# Side-chain requirements of a nanobody against a Kitasatospora HEAT repeat protein

The target was a HEAT repeat domain-containing protein from Kitasatospora, or possibly one domain of it, with the sequence: MPDPTPDGIDQRLAAVDAGLDRDDPDVGTEVIKLVHAADGDFEAVAARVERALGAARPEVRRLACVAAGDLARTSGRLTPGIYAALRAEGLGGPADSAIKDTLTYIPFRQLTWWFRWTSARLTVRNWAEGRWLRATDTFETARDAWREKFGQK

The starting binder was a nanobody (VHH) with the sequence: EVQLVESGGGLVQPGRSLTLSCAASGFTVGFYGTTWYRQAPGKQRELVAFIEGDSTNYADSVKGRFTISRDNAKNSIYLQMNSLRPEDTALYYCAAAAPDYDPDDYEVEYWGQGTQVTVSS

A model of the two together, with the target as the first chain:
Amino acid sequence: MPDPTPDGIDQRLAAVDAGLDRDDPDVGTEVIKLVHAADGDFEAVAARVERALGAARPEVRRLACVAAGDLARTSGRLTPGIYAALRAEGLGGPADSAIKDTLTYIPFRQLTWWFRWTSARLTVRNWAEGRWLRATDTFETARDAWREKFGQK
Amino acid sequence: EVQLVESGGGLVQPGRSLTLSCAASGFTVGFYGTTWYRQAPGKQRELVAFIEGDSTNYADSVKGRFTISRDNAKNSIYLQMNSLRPEDTALYYCAAAAPDYDPDDYEVEYWGQGTQVTVSS
């Protein structure tokens, strides 16, 4: 029995593709809506998020970062291209929330190398900031994270 | 749905030029490290050219003759091959891998099928 269901998602995908093709300044909002509609094939939706992360307009790229974080939350996974795009933006900018959502919602074993390292680095930094008022224990925390990260063997 | 499709191969005389194209669909090529590989009959596959972001690198045997490039609008990568020699004869592949891979778990994500380049008199 053929699957009767793809019409609505296919129209939404096509609309996003057209907006991306035209470099529509509003397409980032449509990509977020696509992620939140959440009935689509993960790979089809993720491909559009990935494409929006490469858009020429900074406002579209910023909203694509929001969509990537929302995708991590709703699906528990990202594509290699989305990981690479979020890494390229880095912490402290438009991808800051999406990187932290990625670390929260994607299991550690599924994270790429930079994200595993970033998880460890943020843990050490949070300890350092929390212990900055009492600086004596920061060294031990950083040393332990260093050993975990770089391993003696 | 995800594909890398090479084109532009053929038979050419030594000293001539060819441009290979690799069109990607289903992913955004600009976020990946992309590579042209080649494999001649009876030989191991070798890396020819690599592009990641703005960085490029080439095998010594092709430096100065080959240029890799990317066109993000067309979601494609290219290999401009000048001053072709008979030893450049090979099946040429494009491949894409995320640059943020685990050092112990390197993985090419996507492979093309290859396009044949034959340099002969």

Residues were numbered sequentially along each chain, not by an antibody scheme. Every structure and every judgement of binding came from computation rather than measurement.

The site was largely helical. In the binder's CDR1 loop, Thr28, Phe31 and Tyr32 gathered around target Glu50, and the aromatic rings also reached the helical stretch around target Gly81. In CDR3, Ala98 and Glu109 rested on target Pro80, Pro99 lay against target Ala84, and Asp100 made polar contacts nearby. Each variant was built from and compared with the best design so far, termed the reference.

## The aromatic residues of CDR1

Asparagine in place of Phe27 was predicted to make the nanobody a far looser binder than the reference. The phenylalanine had only grazed target Glu50, yet the variant could not be placed on the target with confidence. So slight a contact did not explain the loss, although the ring may have supported the shape of the loop.

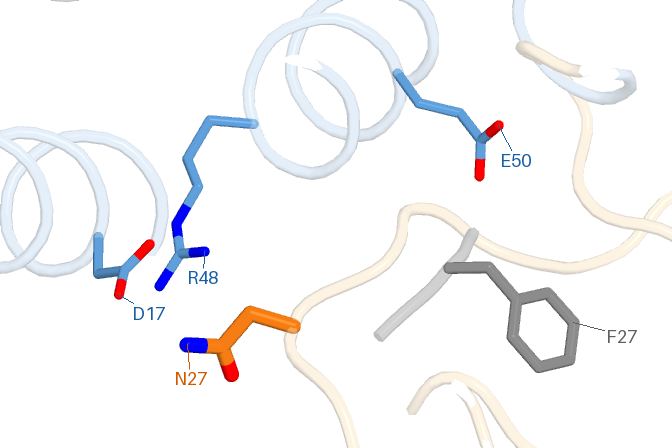
Asparagine (orange) in place of binder Phe27 (gray), laid onto the reference pose, with target Asp17, Arg48 and Glu50 in blue. The close-ups each come from a single predicted structure, whose polar contacts are dashed; the text follows the consensus of the predictions, so the two can differ.

With serine in place of Tyr32, the binder was expected to grip the target far worse. The tyrosine had packed against target Glu50, Pro80 and Gly81, with hydrogen bonds to Glu50 and the Gly81 backbone. The variant had no reliable pose. Serine retained a hydroxyl, but presumably could neither reach the same partners nor fill the space left by the ring.

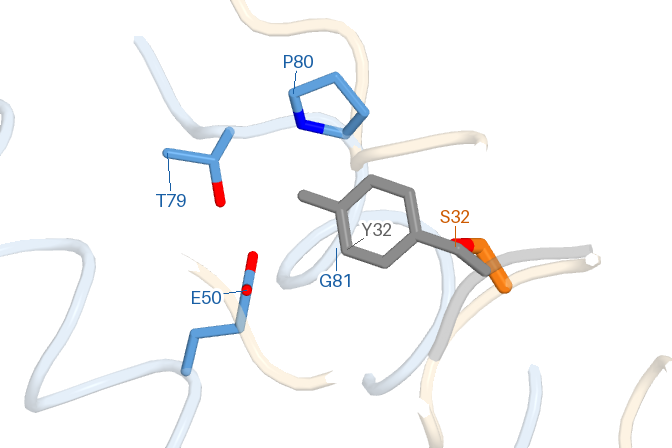
Serine in place of binder Tyr32, laid onto the reference pose, with target Glu50, Thr79, Pro80 and Gly81.

The computed effect of tyrosine in place of Phe31 on binding was strongly negative. The phenylalanine had lain between helical segments, touching target Glu50, Leu53 and Gly54 on one side and Gly81 and Ala85 on the other. Adding a hydroxyl left the binding mode unresolved, which suggested a snug site with little room for an extra polar group.

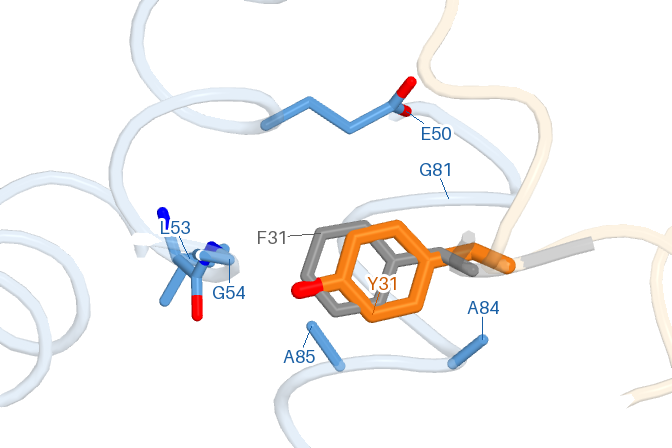
Tyrosine in place of binder Phe31, with target Glu50, Leu53, Gly54, Gly81, Ala84 and Ala85.

## The beginning of CDR3

For the variant with leucine in place of Ala97, predicted affinity stayed about level with the reference. Neither residue made a steady contact with the target, so the added hydrophobic bulk apparently had nothing to engage. The starting design remained the reference.

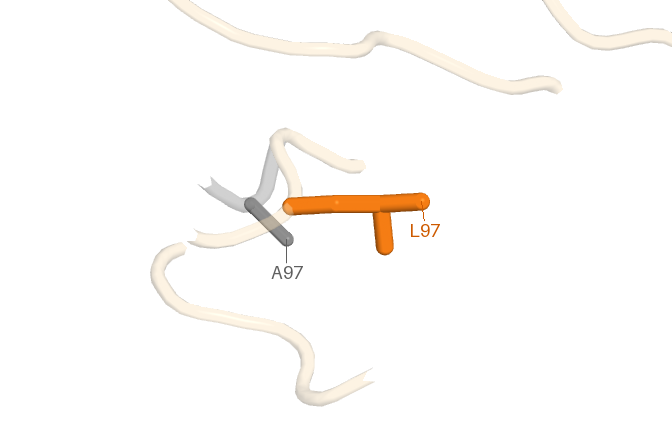
Leucine in place of binder Ala97, with the earlier binder laid onto the new pose and no target residue near enough to draw.

Asparagine in place of Asp100 was predicted to make the nanobody a tighter binder. The aspartate had formed a salt bridge with target Arg87 and hydrogen bonds to target Thr112 and the Trp114 backbone. The asparagine exchanged these for a main-chain hydrogen bond with the backbone of target Trp113, while binder Pro99 gained packing against that tryptophan and binder Tyr101 against target Arg116. Removing the charge seemed to let the loop settle differently, in an arrangement worth more than the salt bridge. Asn100 was carried forward.

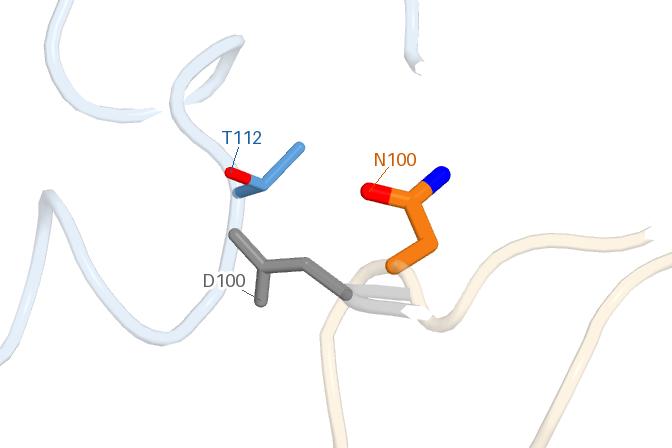
Asparagine in place of binder Asp100, near target Thr112, with the earlier binder laid onto the new pose.

## The glycines of CDR1

With arginine in place of Gly30, the binder was expected to grip the target better. The glycine had made no persistent contact, whereas the arginine lay against target Gly54 and hydrogen-bonded to its backbone. A long side chain tipped with hydrogen-bond donors is well suited to reaching a backbone carbonyl, and this probably accounted for the gain. Arg30 joined Asn100 in the reference.

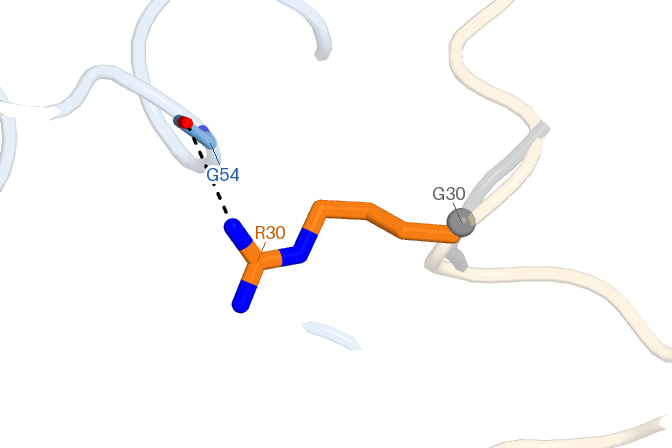
Arginine in place of binder Gly30, with target Gly54.

The modelled effect of isoleucine in place of Gly26 on binding was negative. Both residues merely brushed target Ala47, but in the variant binder Arg30 no longer packed against target Gly54. A branched residue permits fewer backbone conformations than glycine, so the substitution may have disturbed the loop further along. Gly26 was retained.

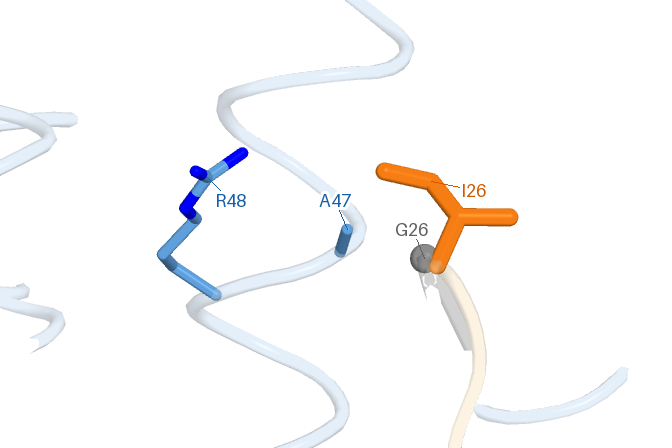
Isoleucine in place of binder Gly26, with target Ala47 and Arg48.

## The middle of CDR3

The predicted affinity of the variant with phenylalanine in place of Pro103 sank far below that of the reference. The proline had rested against target Trp113, and no dependable pose emerged without it. Proline both restrains a loop and packs well on aromatic rings, and the larger phenylalanine may have forfeited either advantage.

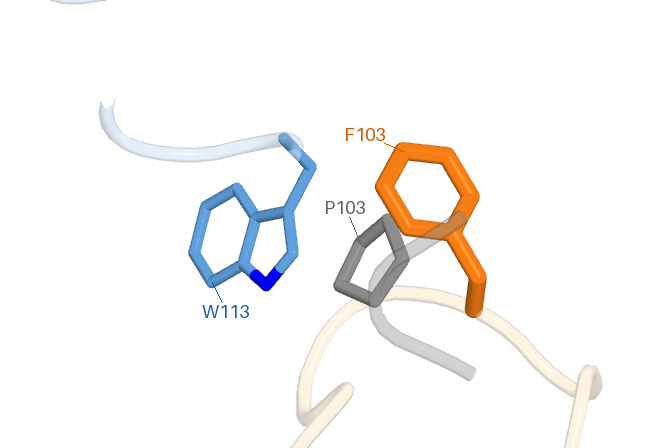
Phenylalanine in place of binder Pro103, laid onto the reference pose, with target Trp113.

Aspartate in place of Tyr101 was predicted to make the nanobody a looser binder. The tyrosine had packed against target Arg116 and hydrogen-bonded to the backbone of target Arg109. The aspartate instead formed a salt bridge with target Arg87 and a hydrogen bond to target Thr112, and it lay against target Trp113 and Trp114, bonding to their backbones. Binder Pro99 moved to target Ala84, and binder Pro99, Asn100 and Pro103 all lost their contacts with target Trp113.

This arrangement resembled the one seen with binder Asp100. In both cases, an aspartate paired with target Arg87 appeared to draw the loop out of a better fit, despite the attractive polar contacts. Tyr101 was kept.

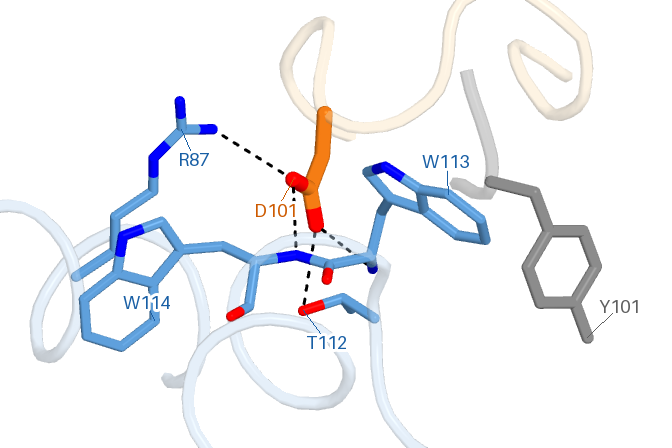
Aspartate in place of binder Tyr101, among target Arg87, Thr112, Trp113 and Trp114, with the earlier binder laid onto the new pose.

## The contacts around target Gly54, Gly81 and Trp113

With valine in place of Arg30, the binder was expected to hold the target less well. The hydrogen bond and packing at target Gly54 disappeared, and no steady contact replaced them. Like the original glycine, valine had neither the reach nor a side-chain donor for this interaction.

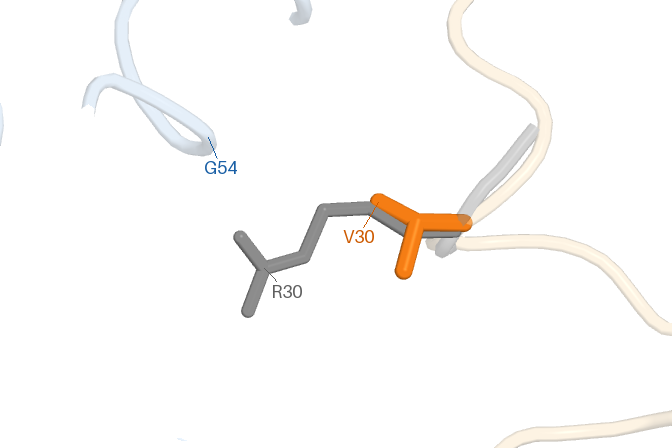
Valine in place of binder Arg30, with target Gly54.

Asparagine in place of Phe31 had a strongly negative effect on computed binding. The ring that had spanned target Leu53 and Ala85 was gone, and the variant's position on the target was uncertain. Together with the tyrosine result, this implied a need for a nonpolar side chain of about phenylalanine's size.

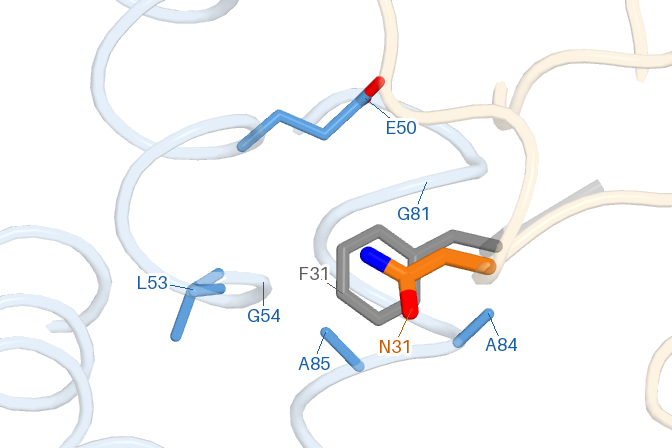
Asparagine in place of binder Phe31, laid onto the reference pose, with target Glu50, Leu53, Gly54, Gly81, Ala84 and Ala85.

For the variant with methionine in place of Pro103, predicted affinity fell far below the reference. No trustworthy pose remained to show a replacement for the proline's contact with target Trp113. A flexible hydrophobic chain had thus failed as an aromatic ring had, pointing to proline's compact shape or backbone restraint rather than hydrophobicity alone.

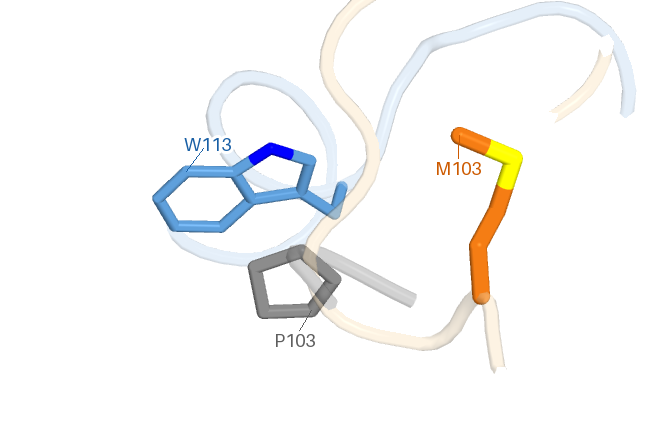
Methionine in place of binder Pro103, laid onto the reference pose, with target Trp113.

Phenylalanine in place of Tyr32 was predicted to give a far looser binder. The substitution preserved the ring but removed the hydroxyl available for hydrogen bonds to target Glu50 and the Gly81 backbone, and the complex could not be modelled confidently. Since serine had also fared badly, the position seemed to need the ring and hydroxyl together.

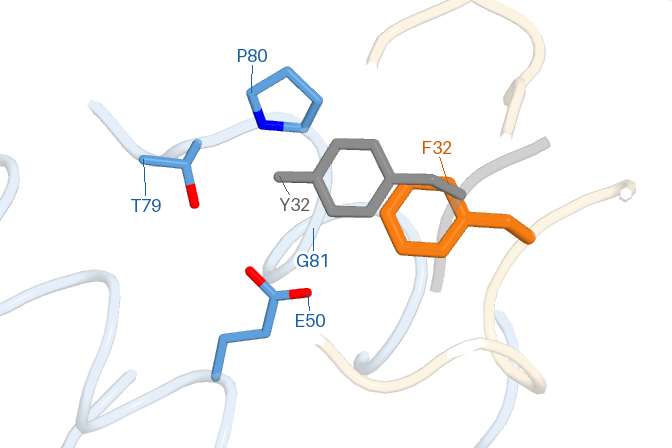
Phenylalanine in place of binder Tyr32, with target Glu50, Thr79, Pro80 and Gly81.

With tyrosine in place of Arg30, the binder's modelled grip was far worse. The arginine had reached target Gly54, whereas this variant had no well-defined pose. Loss of that contact alone was an unlikely explanation, because designs with glycine or valine had kept a pose without it. The rigid ring may have been hard to accommodate where arginine could bend.

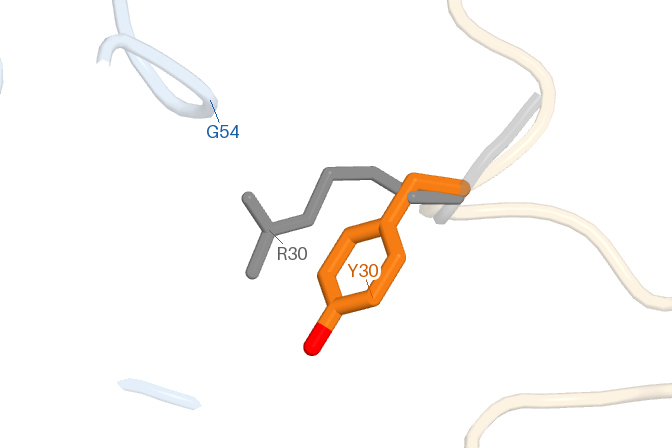
Tyrosine in place of binder Arg30, with target Gly54.

## Acidic residues of CDR3

The predicted effect of valine in place of Asp102 on binding was neutral. Either residue made only glancing contact with target Trp113. Binder Pro99 lost its packing on that tryptophan without evident cost, suggesting that this particular contact was dispensable. The reference, carrying Arg30 and Asn100, was unchanged.

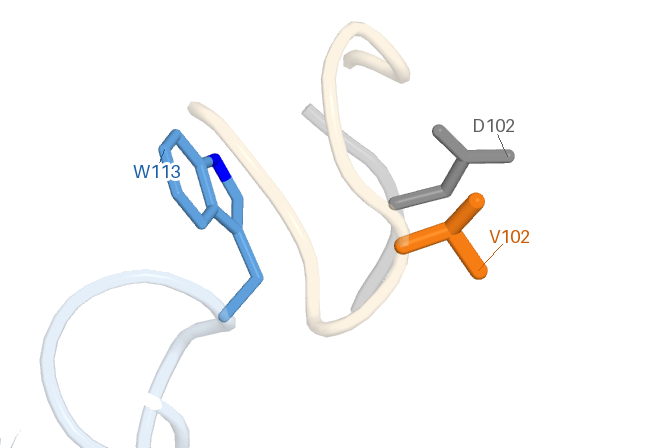
Valine in place of binder Asp102, with target Trp113.

The computed affinity of the variant with valine in place of Glu109 rose above that of the reference. Both side chains lay against target Pro80, so no new contact explained the improvement. A small hydrophobic group plausibly suited the nonpolar proline ring better than a charged one did. Val109 was carried forward.

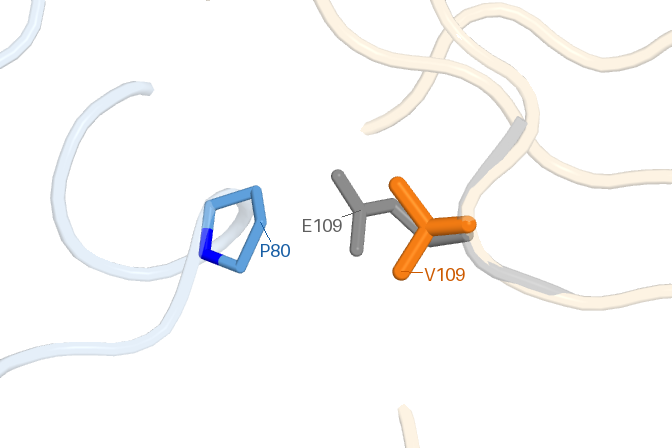
Valine in place of binder Glu109, with target Pro80.

## CDR1 at target Glu50

Glutamate in place of Tyr32 was predicted to make the nanobody a far looser binder than the new reference. No credible pose was found in the absence of the tyrosine's packing and hydrogen bonds. Besides lacking the ring, glutamate would probably have brought a negative charge close to target Glu50, where a hydrogen-bond donor had been.

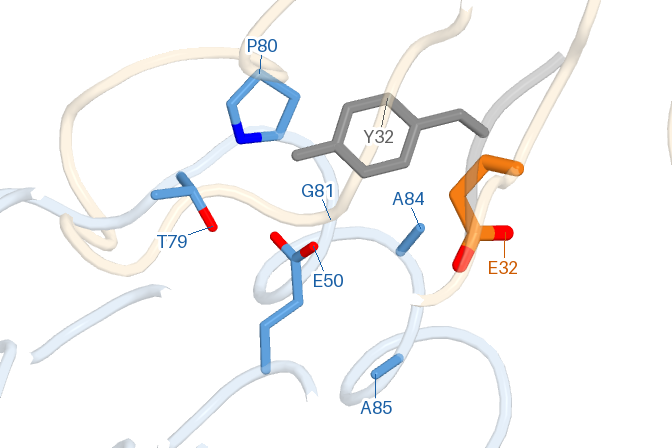
Glutamate in place of binder Tyr32, laid onto the reference pose, with target residues including Glu50, Pro80 and Gly81.

## The interface as a whole

The best design carried arginine in place of Gly30, asparagine in place of Asp100 and valine in place of Glu109. Its predicted binding was far better than that of the starting design, and its interface was modelled with moderate confidence.

Its sequence was: EVQLVESGGGLVQPGRSLTLSCAASGFTVRFYGTTWYRQAPGKQRELVAFIEGDSTNYADSVKGRFTISRDNAKNSIYLQMNSLRPEDTALYYCAAAAPNYDPDDYEVVYWGQGTQVTVSS

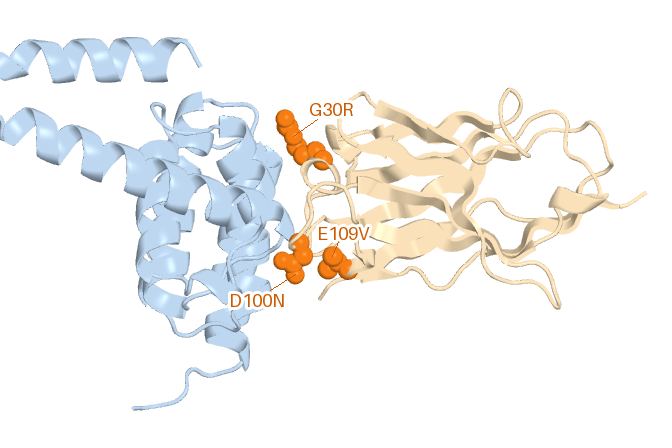
The whole final complex, with the target in pale blue, the binder in pale orange and the substituted side chains Arg30, Asn100 and Val109 as orange spheres.

In CDR1, the predictions favored a nonpolar ring at binder position 31, between the target's helical segments, and tyrosine at 32, bonding to target Glu50 and Gly81. They also favored a long, flexible donor at 30 to reach target Gly54. Binder Gly26 and Phe27 were best retained despite their slight contacts, while Thr28, which lay against target Glu50, was never varied.

In CDR3, they favored neutral asparagine at 100 and proline at 103 against target Trp113, tyrosine at 101 against target Arg116, and a small hydrophobic residue at 109 on target Pro80. Binder positions 97 and 102 each tolerated the one substitution tried. The predictions weighed against polar groups at 31, loss of either the ring or the hydroxyl at 32, short or aromatic residues at 30, larger hydrophobic residues at 103, and aspartate at 100 or 101, even though it formed a salt bridge with target Arg87.